# Antibody substitutions at the binding site of a Streptomyces DUF317 protein

The site on this DUF317 domain-containing protein from Streptomyces posed a problem of mixed chemistry. Its strands and neighboring loops placed aromatic and aliphatic side chains beside charged groups and exposed backbone. A binder had to cover the nonpolar surface while leaving each polar group with either a partner or access to water.

Target sequence: MTLTATTPLNAPAALPFPALGEGEWLLDCQCAGPVTDLLKNQGWDVVSDADCNVHCSSPDQRVYVGFLPESPAAGRGELWHIHVKRTNGTTAWHQSFGPDTAAQAVAGFLAALISSPSRYCTCI

Starting antibody Fv: VH: QVQLVQSGAEVKKPGASVKVSCKASGYIFIVDWGHWVRQAPGQGLEWMGRIFLVLGYTKYAPRLQDRVTMTRDTSTSTVYMELSSLRSEDTAVYYCARLLLGSRGDTMVWGQGTTVTVSS VL: DVVMTQSPLSLPVTLGQPASISCKSSQSVVHYLGVNWLNWFQQRPGQSPRRLIYKASNRASGVPDRFSGSGSGTDFTLKISRVEAEDVGVYYCMQDVKVPYTFGQGTRLEIK

Computed backbone of the complex, before any changes:
């Protein structure tokens, strides 16, 4: 069996892990769609600016997600930006992803955060 | 519902610098650009630059880029504009404007303006 | 730089009559997704500017429906269907698609 297309982001069933073809872990999507579709479905504000950047904000205005291909840092590995703010407006933490990171992987990162937002960590 | 308050009027000598602040209060969207626009006496409006508050990224008018610096403090929702090497032609009212973007549309709010007078 | 040219520069209008202000850009202000990045501002005497119209035709919140914007590409119009005394001031168009963002020269609206 030959797998020839990108696997859909957020497939609800657990994916089996057979031996995958050479390109399958290289989930190649270079557009904002997988992230913006996820976030729209979660009620986030999703807007574009005149420079073709996409800006997303959580309903409570505490989480920013940016797809900034026109930013100074995009070529330096900061194409995607995630900023989480404390209620006092300071940054609690942030994460970026470069152009080589598949958009589906960024969406998976965000989906995990959205589904487990405030539980304490049970690791030792 | 959002209000902007700018710092007070300034009188400066040529060659000095001025730093103007612009603090937002009320409900603020995280997608927030601070713009600075100045107006010399009897003249039209001149865009000076903008700063994206979340990330601190700036774009400046090329005529001013050597002399203008914009910064922000996200914890106080405050934007700053500093203009150096002042000349008499920099005498103007300096306006701050904040552009708040959301899927329901754009909101733009203006500060009251700050008069900067540059004289010998 | 994108040059924004307004006409007329002075616009005396009889109270209750319509007014129309033209703005022409030296380059297209259309960008991604076909959006016209063109704004209209009002500055009443002694006050800060206030945005009336964004993206060529969208009225900002709290702006009376007698104000309307139209046009695309390089040629834009602000219309006031019935001028009121509070409309006295200077009107500016502005493009925010290409840095530096640029304003028109302004149109001074006065009541005859």
């Amino acid at each position: 069996m030959t797998l020839t297309a990108t696997t859909p982001l957020n497939a609800p069933a657990a994916l089996p892990f057979p031996a995958l073809g050479e390109g399958e872990w290289l989930l190649d999507c270079q557009c904002a769609g997988p992230v913006t579709d996820l976030l729209k479905n979660q009620g986030w504000d999703v807007v574009s600016d005149a420079d073709c950047n996409v800006h997303c904000s959580s309903p409570d205005q505490r989480v920013y997600v940016g797809f900034l291909p026109e930013s100074p840092a995009a070529g330096r590995g900061e194409l995607w930006h995630i900023h989480v703010k404390r209620t006092n407006g300071t940054t609690a933490w942030h994460q970026s992803f470069g152009p080589d990171t598949a958009a589906q992987a960024v969406a998976g990162f965000l989906a995990a955060l959205i589904s487990s937002p405030s539980r304490y960590c049970t690791c030792i | 519902q959002v209000q902007l308050v700018q710092s007070g009027a300034e009188v400066k000598k040529p060659g000095a610098s001025v730093k103007v602040s612009c603090k937002a209060s009320g409900y603020i969207f995280i997608v927030d650009w601070g713009h600075w626009v100045r107006q010399a006496p009897g003249q039209g409006l001149e865009w000076m630059g903008r700063i994206f508050l979340v990330l601190g990224y700036t774009k400046y008018a090329p005529r001013l880029q050597d002399r203008v610096t914009m910064t922000r403090d996200t914890s106080t929702s405050t934007v700053y504009m500093e203009l150096s090497s002042l000349r008499s032609e920099d005498t103007a009212v300096y306006y701050c404007a904040r552009l708040l973007l959301g899927s329901r549309g754009d909101t733009m709010v203006w500060g009251q303006g700050t008069t900067v007078t540059v004289s010998s | 730089d994108v040059v924004m040219t307004q006409s007329p520069l002075s616009l005396p209008v009889t109270l209750g009559q319509p007014a129309s202000i033209s703005c022409k850009s030296s380059q297209s202000v259309v960008h991604y997704l076909g959006v016209n990045w063109l704004n209209w501002f009002q500055q009443r005497p002694g006050q800060s500017p206030r945005r009336l119209i964004y993206k060529a035709s969208n009225r900002a919140s709290g702006v009376p429906d007698r104000f309307s914007g139209s046009g695309s590409g390089t040629d834009f119009t602000l219309k006031i269907s019935r001028v009121e005394a509070e409309d006295v001031g200077v009107y500016y168009c502005m493009q925010d698609v290409k840095v530096p963002y640029t304003f028109g020269q302004g149109t001074r609206l006065e009541i005859k």

Residues were numbered sequentially along each chain. All structures and binding effects described here were computed rather than measured. Each round applied one or more substitutions to the running best and was compared with it, and only improvements were carried forward.

## The heavy-chain CDR-H1 and CDR-H2 surface

In round 1, heavy-chain I30H was computed to be strongly unfavorable. The isoleucine had rested against target S57, Q61, Y64 and K85, with its backbone hydrogen-bonded to Q61. The variant could not be placed reliably, so its contacts were unknown, but a flat, polar imidazole was probably a poor replacement for a branched hydrocarbon.

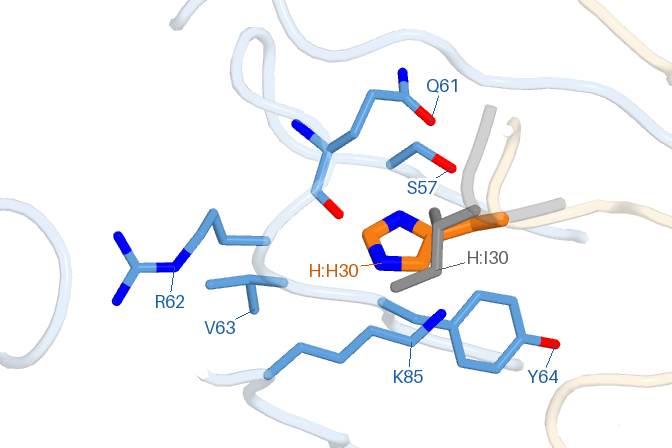
Heavy-chain I30H near target S57, Q61, Y64 and K85, with the old side chain in gray, the new one in orange and target residues in blue. Dashes in these pictures mark polar contacts in a single prediction; some don't hold up in repeat predictions, and the text doesn't count them.

Round 2 combined heavy-chain L53P + Y57W with light-chain V97T and scored far below the running best. Heavy-chain Y57 had lain against target S71 and P72, heavy-chain L53 had no consistent partner, and light-chain V97 only grazed target A50. No dependable binding geometry emerged. Proline may have distorted CDR-H2, although its effect could not be separated from the others.

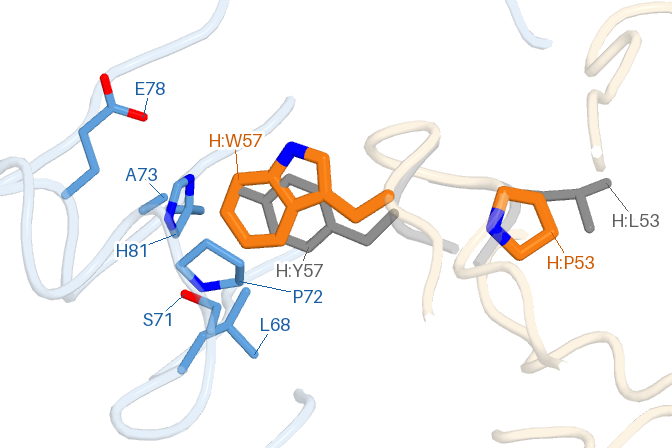
Heavy-chain L53P + Y57W, shown with target L68, S71, P72 and H81.

## CDR-L1 and the target loop

Light-chain H31Y, in round 3, was predicted to destabilize the complex. The histidine had both touched target A50 and hydrogen-bonded to its backbone. Tyrosine contacted target A50 and C52 but lost that bond, suggesting that extra surface contact did not compensate for a well-placed polar interaction.

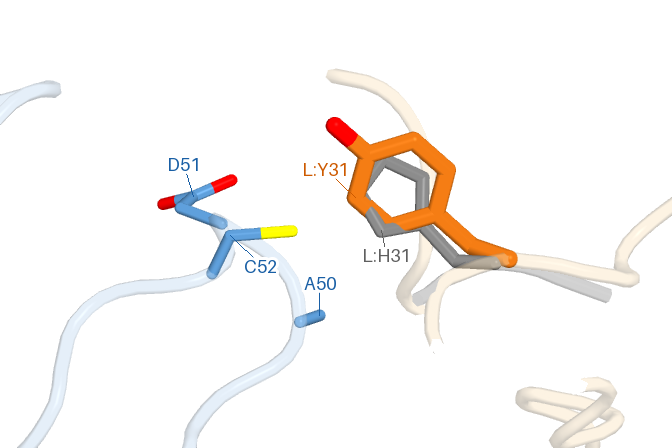
Light-chain H31Y beside target A50, D51 and C52.

For round 4, heavy-chain W33T + V54S with light-chain W37V, the predicted effect was strongly negative. Heavy-chain W33 had covered target H55, heavy-chain V54 had met target Y64 and H83, and light-chain W37 had lain over target D49 and A50. The variant's placement was uncertain. Removing so much nonpolar surface at once plausibly left too little to seat the antibody.

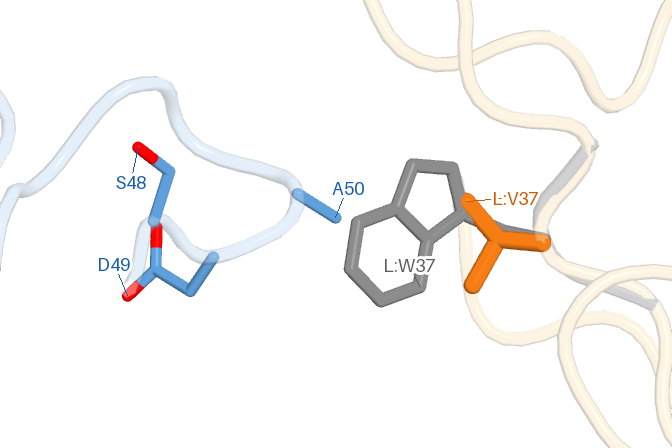
Light-chain W37V near target S48, D49 and A50, with the variant superimposed on the earlier design's pose.

## CDR-H1 around target Q61

Round 5 introduced heavy-chain I30S, which scored below the running best. The isoleucine's contacts with target S57, Q61, Y64 and K85 gave way to an unresolved interface. Serine retained the backbone groups needed to bond to Q61, so the likelier cause was the loss of nonpolar side-chain bulk.

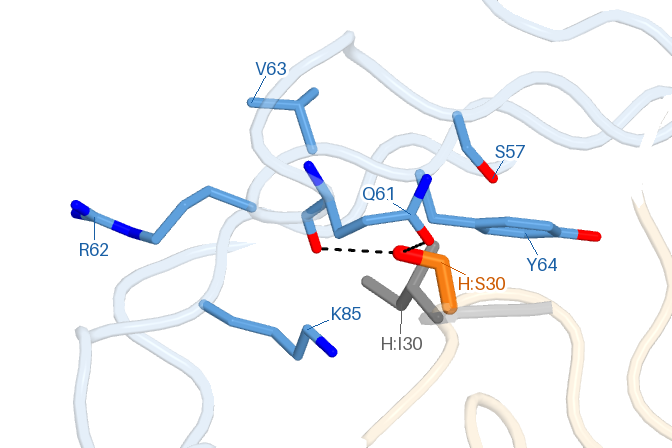
Heavy-chain I30S among target S57, Q61, Y64 and K85.

Round 6 introduced heavy-chain F29R, which was computed to be favorable and entered the running best. Phenylalanine had only brushed target Q61, whereas arginine settled against it. No salt bridge appeared at this stage, so the gain may have come from a nonaromatic side chain fitting the surface better than a rigid ring.

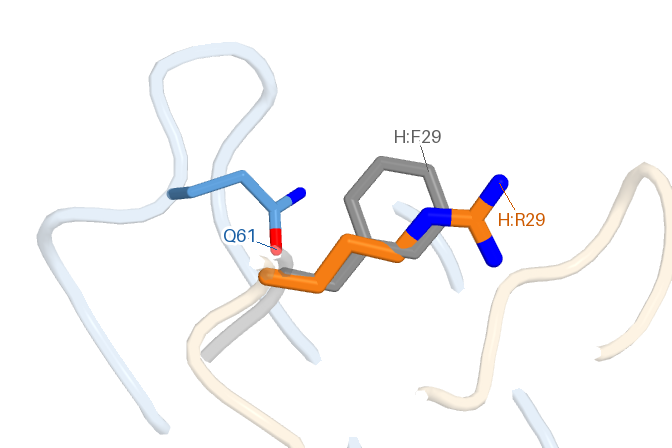
Heavy-chain F29R next to target Q61.

In round 7, heavy-chain I30T + V54Y + K59N was predicted to destabilize the complex greatly. The substitutions altered the heavy-chain I30 contact around target Q61, put a large ring where valine had met target Y64 and H83, and removed a lysine paired with target D51. Any of these could have contributed, and the modelled arrangement was too uncertain to distinguish them.

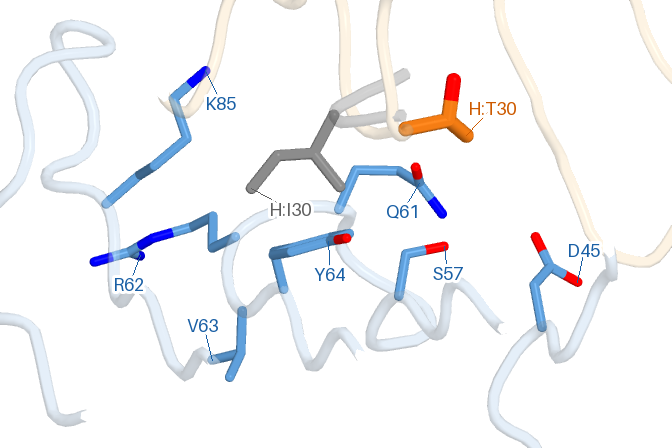
Heavy-chain I30T near target S57, Q61, Y64 and K85, with the variant overlaid on the earlier design's pose.

Heavy-chain R29Q + I30E + L101F, in round 8, scored far below the running best. Heavy-chain R29 and I30 had both contacted target Q61, and heavy-chain L101 had rested on target V47. The new contacts could not be established. Burying a glutamate in place of isoleucine would carry a desolvation cost, which offered one possible explanation.

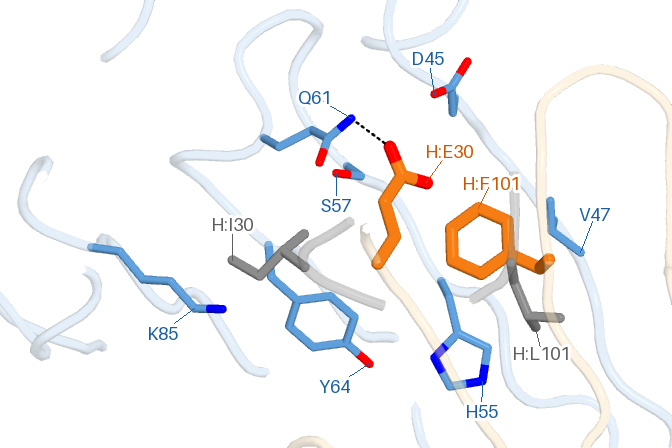
Heavy-chain I30E + L101F with target D45, V47, Q61 and Y64.

## CDR-L1 and the neighboring strand surface

Light-chain Y32R was computed to be roughly neutral in round 9 and was not retained. Arginine preserved the tyrosine's contact with target C52 and added a hydrogen bond to the backbone of target D51. The contacts alone did not explain why this bond brought no gain.

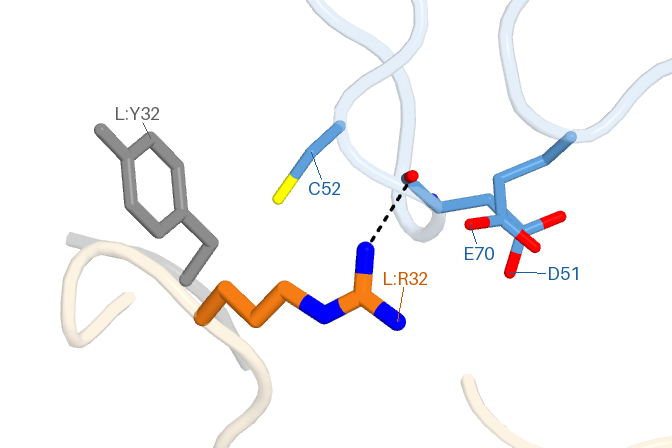
Light-chain Y32R alongside target D51, C52 and E70.

Round 10 joined heavy-chain F52W + G102D to light-chain Y32V, and the predicted effect was negative. The tryptophan still met target H55 but exchanged target Y64 for L68, while the light-chain valine maintained contact with target C52. The new aspartate sat close to target D45, and heavy-chain S103 no longer lay against that residue. Repulsion between the carboxylates was a plausible cause, though it was not tested separately.

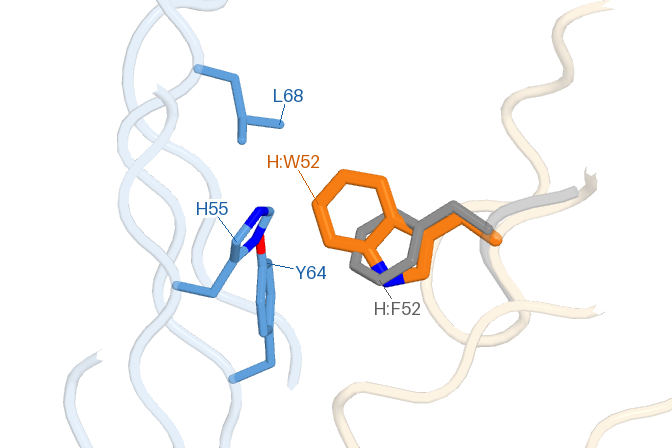
Heavy-chain F52W with target H55, Y64 and L68.

In round 11, light-chain H31N was predicted to stabilize the complex and was carried forward. Asparagine gave up the histidine's packing against target A50 but kept the hydrogen bond to its backbone, and light-chain L33 gained contact with target C52. Together with round 3, this suggested that the position suited a compact polar group that could make the bond while letting the loop settle.

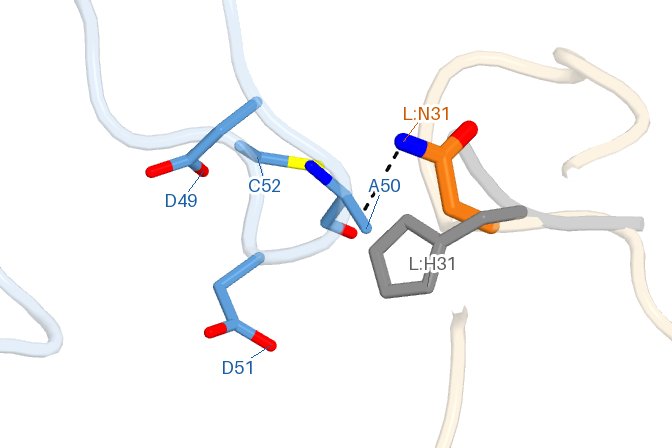
Light-chain H31N near target D49, A50, D51 and C52.

## Heavy-chain contacts with the strands and helix

Heavy-chain I30F + R50K + V54T, in round 12, was computed to be strongly unfavorable. Phenylalanine kept the isoleucine's contacts and also reached target R62 and V63. However, lysine failed to reproduce the arginine's salt bridge to target D51, and threonine retained target Y64 but lost H83. Heavy-chain R29 and V31 also lost their contacts with target Q61 and Y64, respectively. The larger ring may have displaced its neighbors, but no single substitution could be blamed.

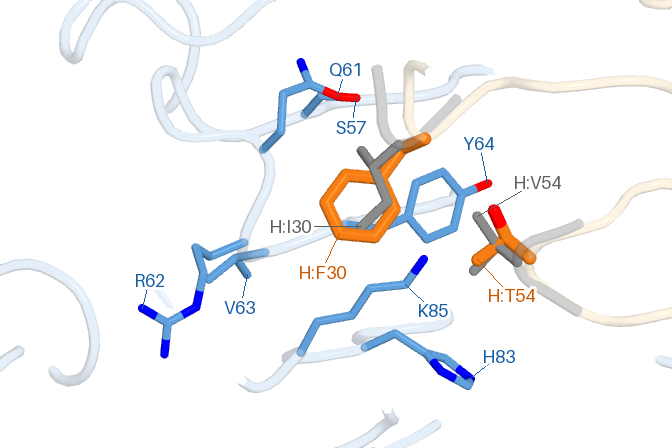
Heavy-chain I30F + V54T among target Q61, R62, V63, Y64 and H83.

Round 13, heavy-chain Y57F, scored about level with the running best, which stayed unchanged. The ring remained against target S71 and P72 and additionally met A73. The tyrosine hydroxyl therefore appeared to contribute little beside this helix.

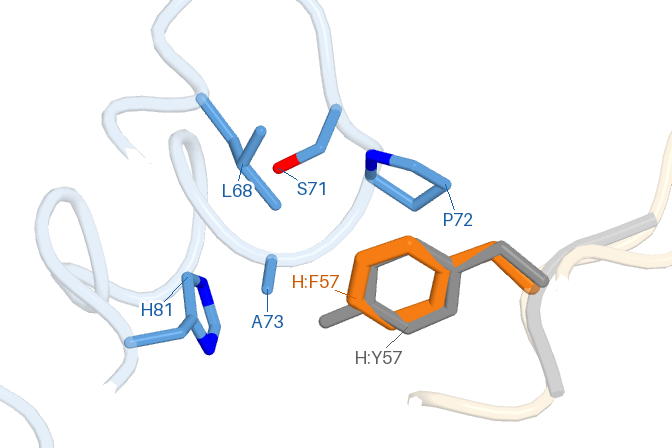
Heavy-chain Y57F beside target S71, P72 and A73.

Round 14, heavy-chain Y57E + G102S with light-chain Y32R, scored above the running best, and all three substitutions were kept. Glutamate made only glancing contact with target S71, P72 and A73, giving up the ring's packing. Serine hydrogen-bonded to target D45, which glycine had scarcely reached, and heavy-chain R29 gained a salt bridge to the same residue.

The light-chain arginine replaced a tyrosine that by then only skimmed target C52. It lay against C52, bonded to the backbone of target D51 and formed a salt bridge with target E70 that had been absent in round 9. Better pairing with the target's acidic groups probably contributed, but the gain could be assigned only to the combination.

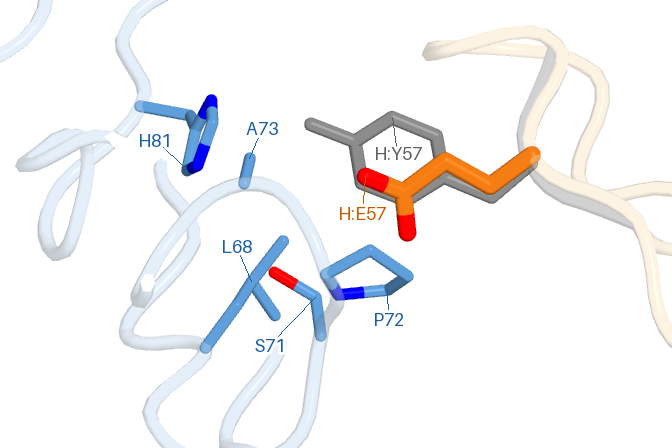
Heavy-chain Y57E with target L68, S71, P72 and A73.

The predicted effect of heavy-chain R29L in round 15 was negligible, and arginine stayed. Leucine preserved the contact with target Q61, while target D45 lost both the salt bridge and its hydrogen bond from heavy-chain S102. This supported the inference that fit against Q61 mattered more here than charge, perhaps because water competes well for exposed polar groups.

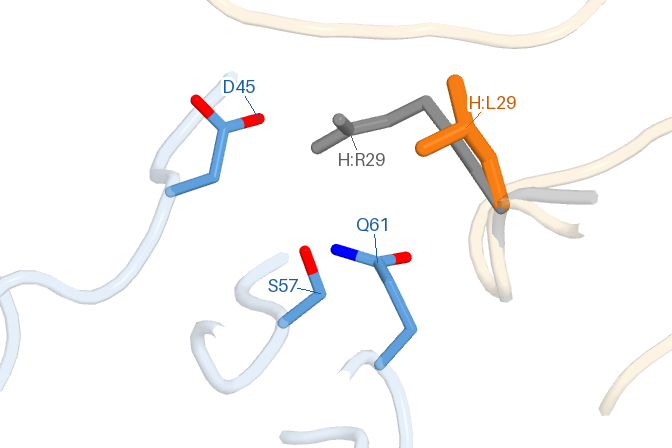
Heavy-chain R29L near target D45, S57 and Q61.

## Packing contacts across both chains

In round 16, heavy-chain V54W + L55V with light-chain R32F was predicted to destabilize the complex severely. Tryptophan extended beyond target Y64 and H83 to K85, G89 and T91, but the shorter valine at heavy-chain position 55 hardly reached target H81 and H83. The light-chain phenylalanine kept target C52 while losing the polar bonds to D51 and E70. Heavy-chain R29 also lost its salt bridge to target D45, and heavy-chain F52 lost contact with target H55. Added bulk may have shifted the interface, although the round did not isolate it.

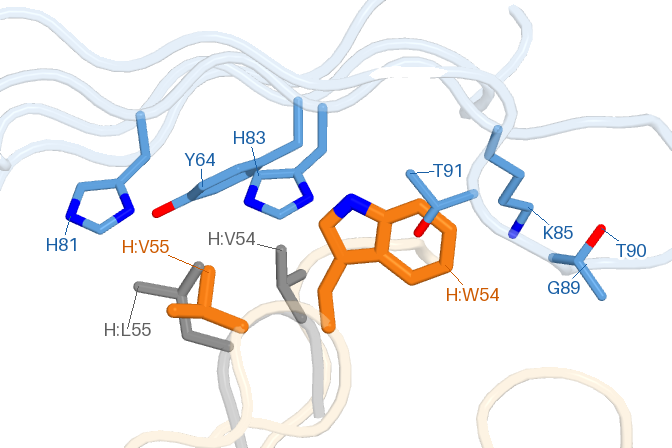
Heavy-chain V54W + L55V with target Y64, H81, H83, K85, G89 and T91.

Round 17, heavy-chain W33F with light-chain W37Y + V97L, was computed to be about neutral and was not adopted. Phenylalanine largely withdrew from target H55, and heavy-chain R50 lost its salt bridge to target D51. The light-chain tyrosine stayed against target A50 and traded contact with D49 for a hydrogen bond to the A50 backbone, while leucine met A50 more fully than valine had. These gains and losses may have offset each other.

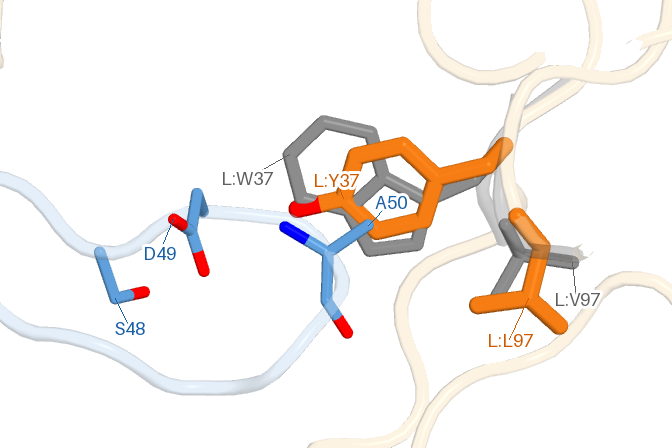
Light-chain W37Y + V97L beside target S48, D49 and A50.

## The complete interface

The overall best was the design from round 14, carrying heavy-chain F29R + Y57E + G102S and light-chain H31N + Y32R. It scored far above the starting antibody, and its interface was predicted with confidence.

Final sequence: VH: QVQLVQSGAEVKKPGASVKVSCKASGYIRIVDWGHWVRQAPGQGLEWMGRIFLVLGETKYAPRLQDRVTMTRDTSTSTVYMELSSLRSEDTAVYYCARLLLSSRGDTMVWGQGTTVTVSS VL: DVVMTQSPLSLPVTLGQPASISCKSSQSVVNRLGVNWLNWFQQRPGQSPRRLIYKASNRASGVPDRFSGSGSGTDFTLKISRVEAEDVGVYYCMQDVKVPYTFGQGTRLEIK

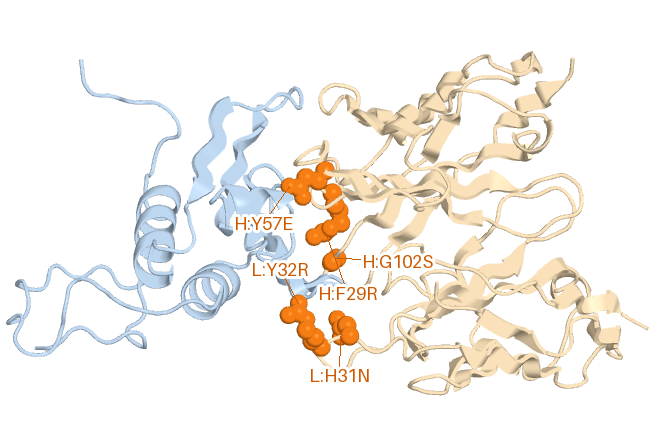
The whole final complex, with the target in pale blue, the binder in pale orange and side chains that differ from the start as orange spheres.

The predictions favored a nonpolar heavy-chain core over the target's strands. Heavy-chain I30 had the clearest support, since every variant that replaced it scored lower, including both single substitutions. Around it, heavy-chain V31, W33 and F52 covered the target H55 and Y64 patch, V54 and L55 extended that cover to target H81 and H83, and L101 met target V47. Compact aliphatic side chains appeared to suit heavy-chain positions 30 and 54, although position 54 was changed only in combinations.

Around this core, the predictions favored polar partners for the target's acids and backbone. Heavy-chain R50 and K59 paired with target D51, heavy-chain S102 and S103 bonded to target D45, and light-chain R32 reached target E70. Light-chain position 31 did best with a small side chain hydrogen-bonding to the backbone of target A50, which an aromatic residue at light-chain position 37 also covered. Heavy-chain position 29 accepted arginine or leucine against target Q61, and heavy-chain position 57 did not require a ring.

The predictions argued against polar residues at heavy-chain position 30 and tyrosine at light-chain position 31. Less directly, they disfavored an acid beside target D45, bulky rings at heavy-chain position 54, and the removal of several nonpolar contacts at once.